# Side-chain chemistry of a minibinder against a bacterial Mrr domain protein

A protein surface that mixes nonpolar and polar groups poses two problems at once. A binder has to cover the nonpolar patches closely, while leaving the polar groups between them with either a hydrogen-bonding partner or access to water. The site considered here, on a bacterial restriction endonuclease type IV Mrr domain-containing protein, is such a surface.

Target sequence: MLNENKSEISLRIRRTDSAGLLTEWAKLQTTEMSNHNKGLILELMICRAFELEGATVKYPYDVKVQNMNSEQIDGAVYFDHIACLIECKNEADPINFEPISKLRSQLQRRPSGTIGAIFTTSGFTEPAIILAQYTSPQTILLWERKEIEQCLNQKSFKSGLLKKYNYCIEMGLSNYSLIEA

Starting 66-residue minibinder: MSKKKYTAEERAEFRKKAAEMMKKVAMQSDPKEKAKLIKKLIKYTKKYGLDSYLKDVEIFAKMLAQ

Computed backbone of the complex, before any changes:
Amino acid sequence: MLNENKSEISLRIRRTDSAGLLTEWAKLQTTEMSNHNKGLILELMICRAFELEGATVKYPYDVKVQNMNSEQIDGAVYFDHIACLIECKNEADPINFEPISKLRSQLQRRPSGTIGAIFTTSGFTEPAIILAQYTSPQTILLWERKEIEQCLNQKSFKSGLLKKYNYCIEMGLSNYSLIEA
Amino acid sequence: MSKKKYTAEERAEFRKKAAEMMKKVAMQSDPKEKAKLIKKLIKYTKKYGLDSYLKDVEIFAKMLAQ
């Protein structure tokens, strides 16, 4: 049982290599740490994975909106022609449409070419998957456990994001899966 | 007490129809017709106990009303 604070977790994850990320991923599959820490570890490790692959990543950060409102952003990822806001969820139940709607609202406050991605270990509800196809003009790409695991093993988060984005451009759908049937 | 008035096969068919209705809502461009379809979808999800669909549909409807 580890009782790390947020700063200690962040320092550990930000300094780890790809093998260390696989170790962190394995730890998320247990109940030995708090759900709060699991959520934090997930968001940090996704961002670190992009960073290890050569993307520029700011993670995490707060945005002060006029009148003292605040947005928490898990990460902003930049590479090639991509600028992407990251949202991560490590919950017991599948993710409903609410986080997708929230991210769409956050994207409305950004330049029109900015895209979003939601990473979850528990999957999405069927309605969330269907309704995510129709968040235009905002692009929100959905990532599930098996896709995260594959990209950690293959160091393929950048190429995976590009594949999902290109599919969305070509087909108008955000439901491309990196996992072959 | 009718906790379970539908079989697993019936519930799967209800979810399939709800998914088709969600696609129709999302693809409708006329705001008045979209509102009608949303009302029908909400009514359908309530009638057949599709609580998880209802929550998602209500969030989506709120998003569109902005």
């Amino acid at each position: 049982m580890l009782n790390e604070n947020k700063s200690e977790i962040s320092l550990r994850i930000r300094r780890t290599d790809s093998a260390g990320l696989l170790t962190e991923w394995a730890k998320l599959q247990t109940t030995e740490m708090s759900n709060h820490n699991k959520g934090l570890i997930l968001e940090l490790m996704i961002c670190r994975a992009f960073e290890l692959e050569g993307a520029t990543v700011k993670y995490p950060y707060d945005v002060k909106v006029q009148n003292m409102n605040s947005e928490q952003i898990d990460g902003a990822v930049y590479f090639d022609h991509i600028a992407c806001l990251i949202e991560c969820k490590n919950e017991a139940d599948p993710i409903n449409f609410e986080p997708i709607s929230k991210l769409r609202s956050q994207l409305q406050r950004r330049p029109s070419g900015t895209i979003g991605a939601i990473f979850t270990t528990s999957g999405f509800t069927e309605p969330a998957i269907i309704l995510a196809q129709y968040t235009s003009p905002q692009t929100i790409l959905l990532w599930e456990r098996k896709e995260i695991e594959q990209c950690l093993n293959q160091k393929s988060f950048k190429s995976g994001l590009l594949k999902k984005y290109n599919y969305c451009i070509e087909m108008g759908l955000s439901n491309y899966s990196l996992i072959e049937a | 007490m009718s906790k379970k008035k539908y079989t697993a096969e019936e519930r799967a068919e209800f979810r399939k129809k709800a998914a088709e209705m969600m696609k129709k809502v999302a693809m409708q461009s006329d705001p008045k017709e979209k509102a009608k379809l949303i009302k029908k979808l909400i009514k359908y999800t309530k009638k057949y106990g599709l609580d998880s669909y209802l929550k998602d549909v209500e969030i989506f409807a709120k998003m569109l009303a902005q």

Every structure and every effect on binding described here is predicted by computation, not measured.

On the target, one helical stretch presents F97, E98, S101 and R104, and another presents E126, P127, A128, I130, L131 and Y134, with N96 and T125 in the loops leading into them. The binder meets this surface with its first and third helices. Residues numbered 96 or above belong to the target, and all lower numbers refer to the binder. Each candidate adds one mutation to the template, the best design so far, and is compared with it.

## Y53Q

The first candidate, Y53Q in helix 3, ranks worse than the starting design. The tyrosine forms a hydrogen bond with target E126 and lies against both E126 and P127, whereas glutamine keeps only the proline contact. The loss could reflect either the hydroxyl or the ring, since this mutation removes both.

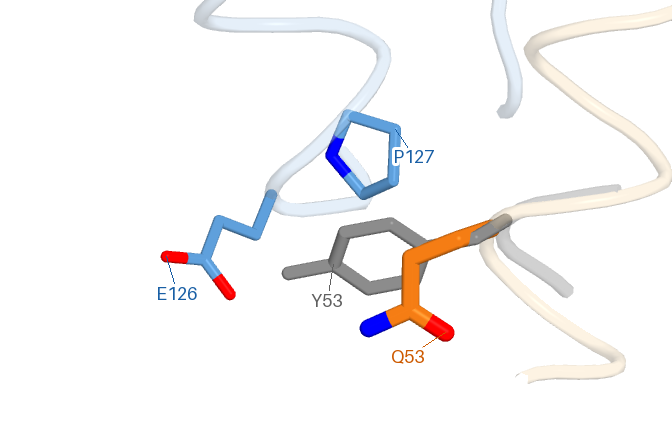
Y53Q beside target E126 and P127, with the old side chain in gray, the new one in orange and target residues in blue. Here and below, any dashes link polar atoms that lie close in one sampled model; some don't hold up in repeat predictions, and the text doesn't count them.

## D56L

With D56L, also in helix 3, predicted binding is far weaker. The aspartate sits among target N96, F97 and P127, hydrogen bonding to T125 and to the backbone of F97. Leucine is similar in size but cannot accept hydrogen bonds, so it would probably leave those groups without a partner. The variant cannot be placed reliably on the target, and D56 stays.

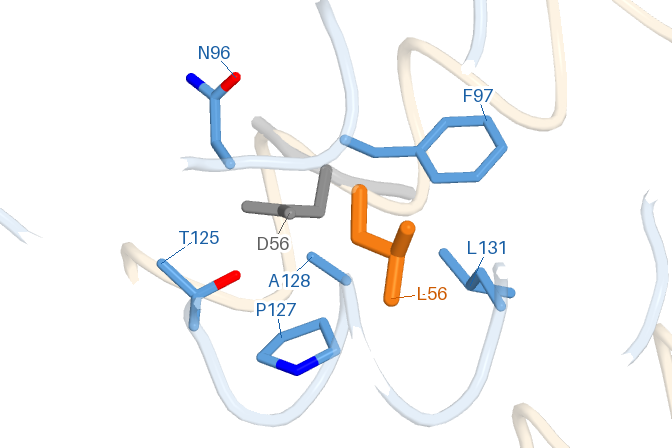
D56L laid onto the earlier design's pose, with target N96, F97, T125, P127, A128 and L131.

## M22L

M22L, in helix 1, is predicted to bind more tightly and becomes the template. Both side chains touch the nonpolar patch of target P127, I130 and L131, so the contacts alone do not explain the gain. Leucine has fewer rotatable bonds and may give up less freedom on settling into the same space.

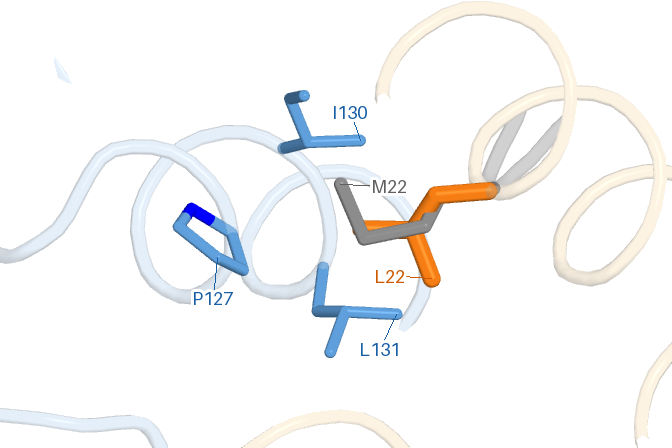
M22L with target P127, I130 and L131.

## Y53F

Y53F ranks about level with the template and is not adopted. Phenylalanine loses the hydrogen bond and other contact with target E126 but still rests against P127. Read alongside Y53Q, this suggests that the ring matters more than the hydroxyl, consistent with the favorable way aromatic faces stack on proline.

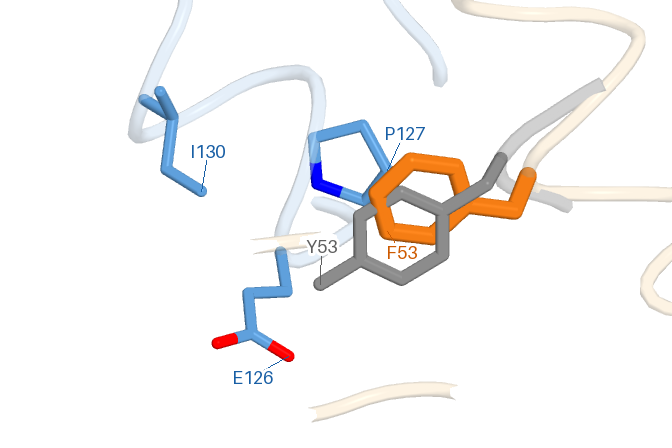
Y53F near target E126, P127 and I130.

## M63F

Late in helix 3, M63F is expected to hurt binding. Phenylalanine reaches the same target residues as methionine: F97, S101 and R104. Nearby, binder I59 gains a contact with N96, while D56 no longer lies against F97. The rigid ring may disturb neighbors that a flexible methionine accommodates, and M63 is retained.

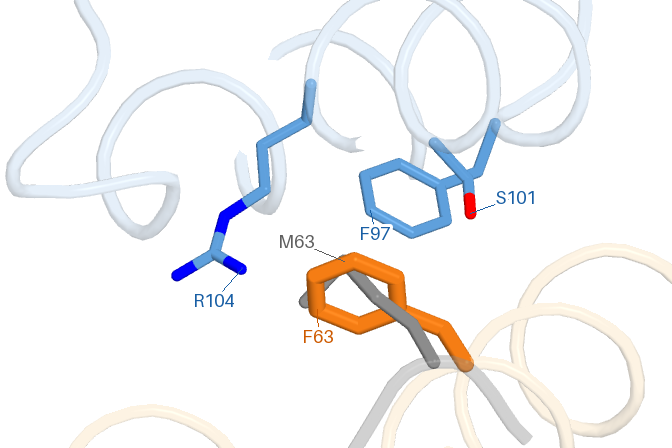
M63F with target F97, S101 and R104.

## Y53K

The Y53K candidate ranks far worse, and no dependable bound arrangement emerges for it. Lysine could in principle pair with target E126, but it has no flat face to offer P127. A nearby opposite charge appears to be a poor substitute for the ring.

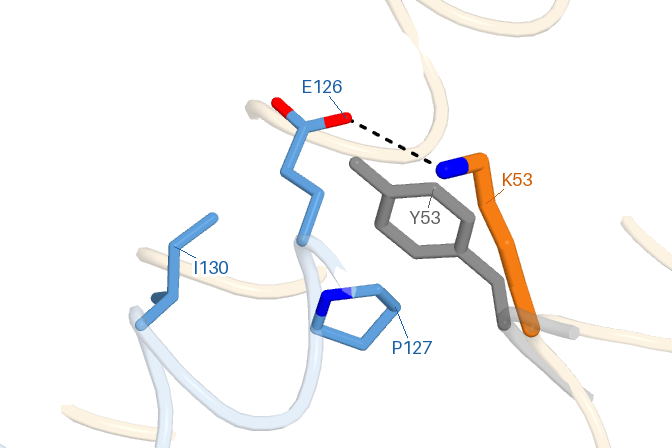
Y53K near target E126, P127 and I130.

## S52D

Predicted binding is stronger with S52D, which joins M22L in the template. In helix 3, serine only grazes target P127, whereas aspartate makes fuller contact. Binder D56 also gains a hydrogen bond to the backbone of target A128. The benefit may therefore be partly indirect, through better seating of D56 one turn along the helix.

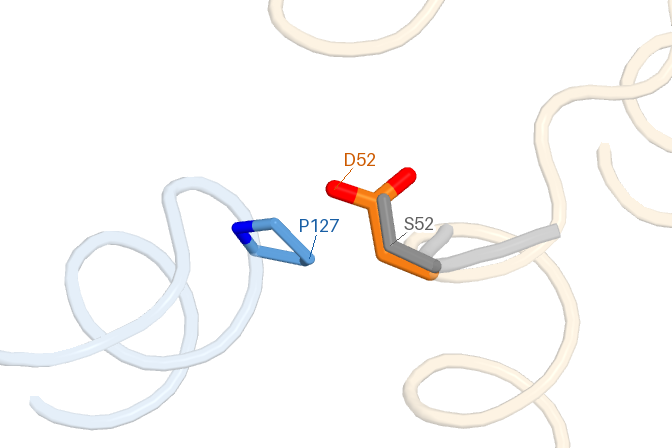
S52D beside target P127.

## A26I

A26I, in helix 1, leaves predicted binding essentially unchanged. Alanine touches only target Y134; isoleucine adds I130 and L131, and binder Y53 now reaches I130 too. The extra contacts bring no evident return, perhaps because a β-branched residue is less comfortable in a helix. The template keeps alanine.

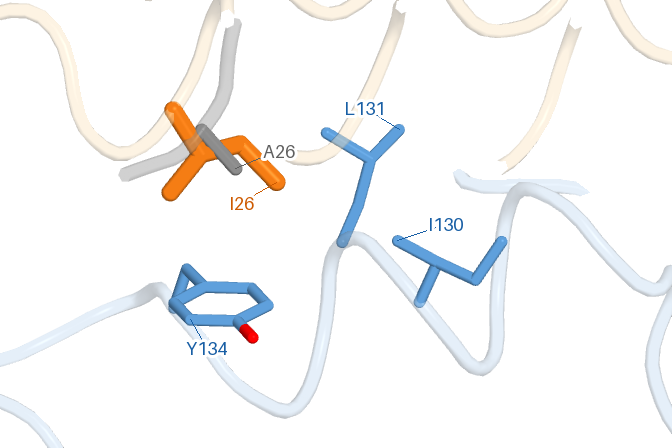
A26I with target I130, L131 and Y134.

## I59R

I59R is expected to be a weaker binder and is set aside. From helix 3, isoleucine covers parts of target F97 and E98. Arginine stays in touch with E98, without forming a salt bridge, and gives up F97; the hydrogen bond from D56 to the A128 backbone also disappears. Nonpolar cover for F97 seems worth more here than a positive charge beside E98.

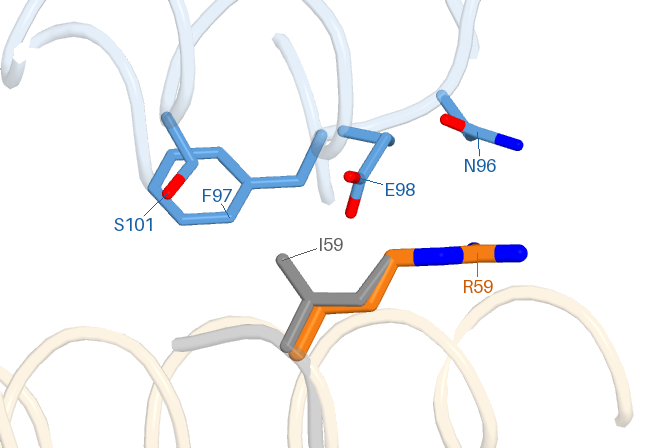
I59R near target N96, F97, E98 and S101.

## A26P

Introducing A26P gives a candidate that ranks far worse. Proline still touches target Y134, but the neighboring binder residue M27 loses its contact with that ring. Proline lacks the backbone NH that a helix uses for hydrogen bonding, so distortion of helix 1 is a likely cause.

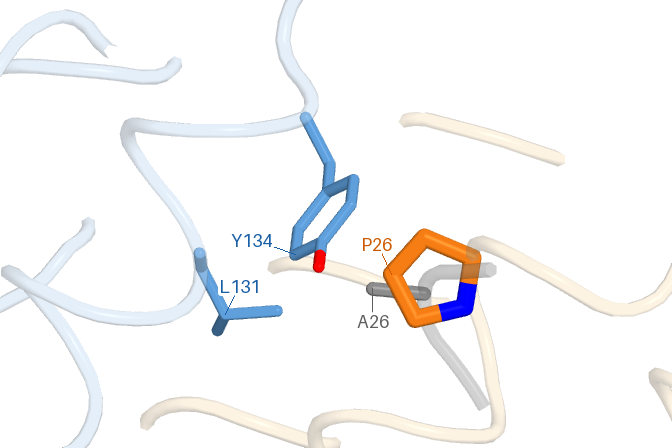
A26P with target L131 and Y134.

## A26Y

A26Y is predicted to bind far more weakly than the template. Again the new residue contacts target Y134 while M27 is drawn away from it. Tyrosine leaves the backbone hydrogen bonds available, so bulk is the more plausible problem: there seems to be room for isoleucine but not for a large ring. A26 remains.

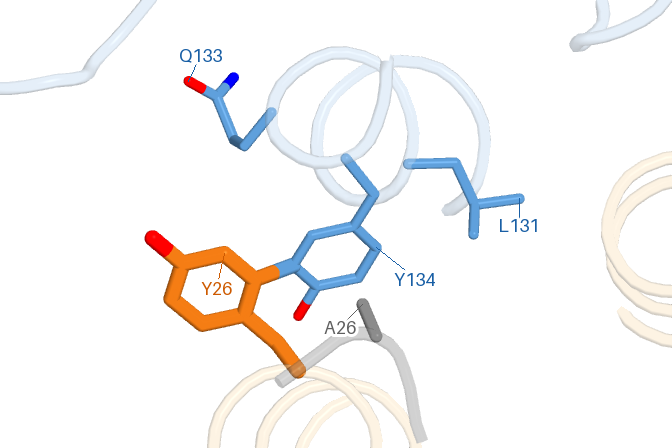
A26Y near target L131, Q133 and Y134.

## F60G

Predicted binding becomes far weaker with F60G, in helix 3. The phenylalanine ring spans target F97 and L131, which glycine scarcely reaches. Binder L64 picks up a contact with L131, but D52 loses P127. Removing the ring probably leaves a gap between the two target helices, and glycine may also loosen the binder's own helix.

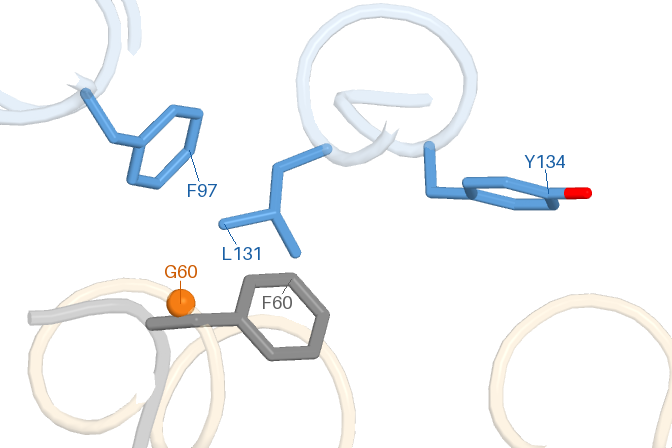
F60G with target F97, L131 and Y134.

## F60Y

F60Y is expected to help binding and is carried forward with M22L and S52D. Tyrosine preserves the ring's contacts with target F97 and L131. No new hydrogen bond to the target appears, so the contacts leave the advantage of the hydroxyl unexplained.

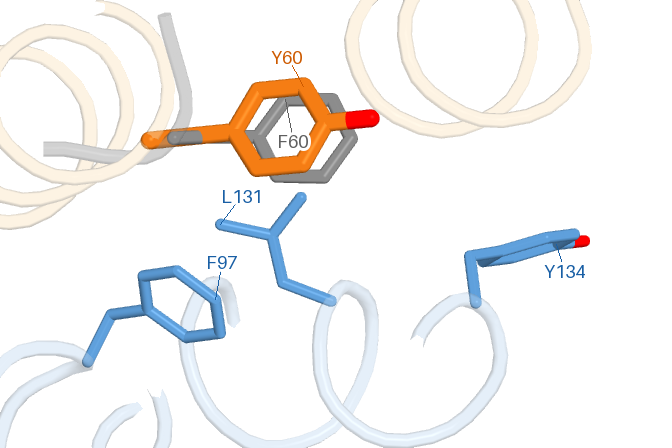
F60Y with target F97, L131 and Y134.

## D56V

The D56V candidate ranks far worse. Valine touches target F97, P127 and L131 but cannot reproduce the aspartate's hydrogen bonds to T125 and the backbones of F97 and A128. The binder moves on the target: K55 meets F97, I59 meets L131 and Y60 hydrogen bonds to the Y134 backbone. Meanwhile, the salt bridge from binder R15 to E126 breaks, L22 leaves L131 and Y53 no longer lies against E126. This rearrangement suggests that D56 helps fix the position of the whole binder.

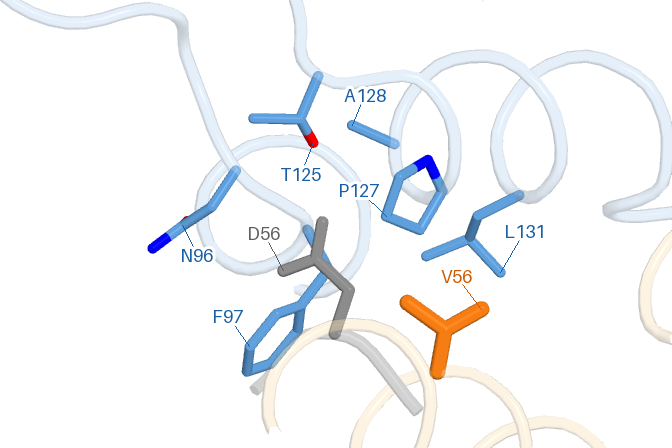
D56V among target N96, F97, T125, P127, A128 and L131.

## Y53N

Y53N is expected to be a far weaker binder. Asparagine retains target P127 but not E126, and the losses spread: R15 gives up its salt bridge with E126, D52 its contact with P127 and D56 its hydrogen bond to A128. The ring at position 53, which the template keeps, may thus support the surrounding interactions as well as its own.

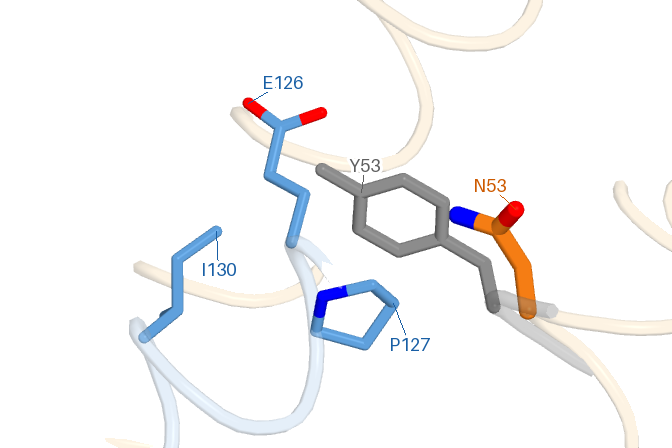
Y53N near target E126, P127 and I130.

## K23W

In helix 1, K23W ranks worse and is not kept. Lysine leans against target I130, and tryptophan extends this to Q133 and Y134. The wider contact does not account for the poorer result. One possibility is that this position suits a flexible chain whose charged tip can stay in water.

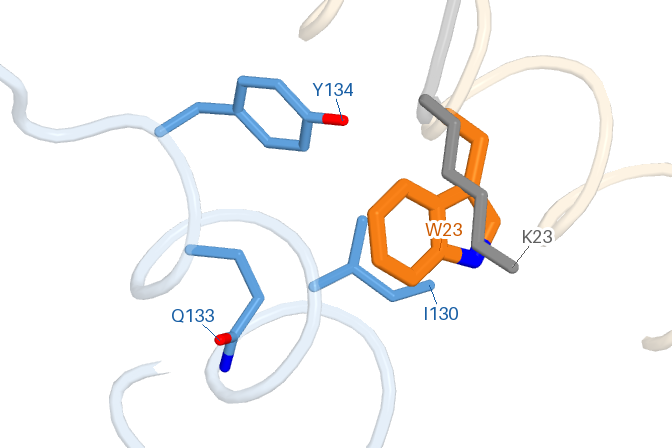
K23W with target I130, Q133 and Y134.

## Y60H

With Y60H, predicted binding is weaker, so tyrosine stays. Histidine still meets target F97 and L131, but its smaller, more polar ring presumably covers these nonpolar side chains less well.

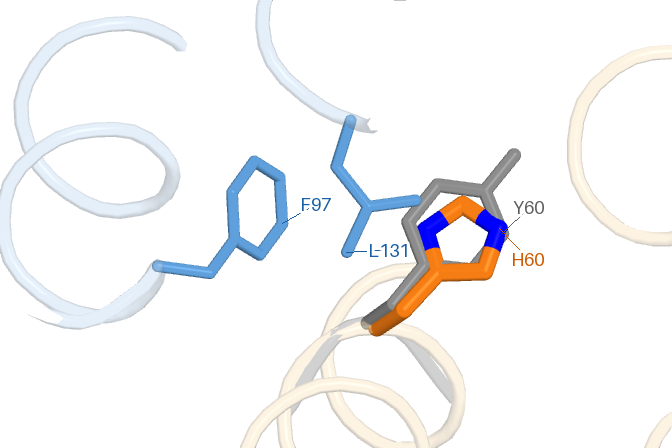
Y60H with target F97 and L131.

## D56Y

D56Y is predicted to bind far more weakly and is discarded. Tyrosine touches target N96, T125 and P127 but makes none of the aspartate's hydrogen bonds. Binder K23 gains Y134 and M63 gains E98, while D52 loses P127, I59 loses F97 and Y53 loses its hydrogen bond to E126. As with leucine and valine, the missing carboxylate is the likely cause, here perhaps compounded by bulk.

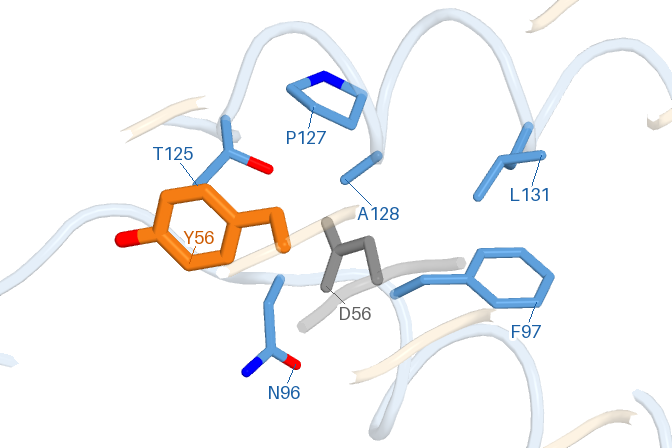
D56Y among target N96, F97, T125, P127, A128 and L131.

## The resulting design

The best design overall is M22L/S52D/F60Y. It ranks far better than the starting design, and its interface is predicted with confidence.

Final sequence: MSKKKYTAEERAEFRKKAAEMLKKVAMQSDPKEKAKLIKKLIKYTKKYGLDDYLKDVEIYAKMLAQ

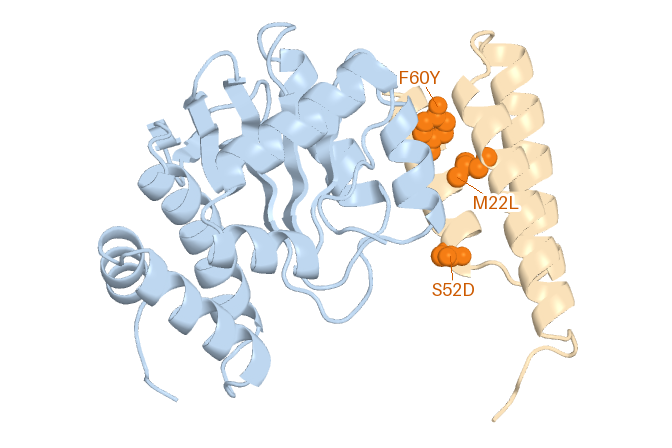
The whole final complex, with the target in pale blue, the binder in pale orange and the side chains that differ from the start as orange spheres.

## What the target asks of a binder

The predictions favor a polar anchor surrounded by well-fitted nonpolar contacts. The anchor is binder D56, which hydrogen bonds to target T125 and the backbones of F97 and A128; none of the three replacements tried comes close. Aspartate is also preferred to serine at position 52, beside T125 and P127, and binder R15 pairs with E126, although R15 itself is untested.

Two positions call for six-membered aromatic rings. Tyrosine and phenylalanine serve about equally at 53, against target P127, while tyrosine is the best tried at 60, across F97 and L131. Leucine is favored at 22, on the patch formed by P127, I130 and L131. I59 and M63 complete the cover of F97, K23 lies against I130, and A26 and M27 meet Y134.

The predictions argue against nonpolar or bulky residues at 56, nonaromatic polar residues at 53, glycine or histidine at 60, and proline or tyrosine at 26. They also disfavor large rings at 23 and 63 and arginine at 59. On this surface, touching more target residues does not by itself improve predicted binding, and the favored changes are modest ones that leave the hydrogen bonds of D56 in place.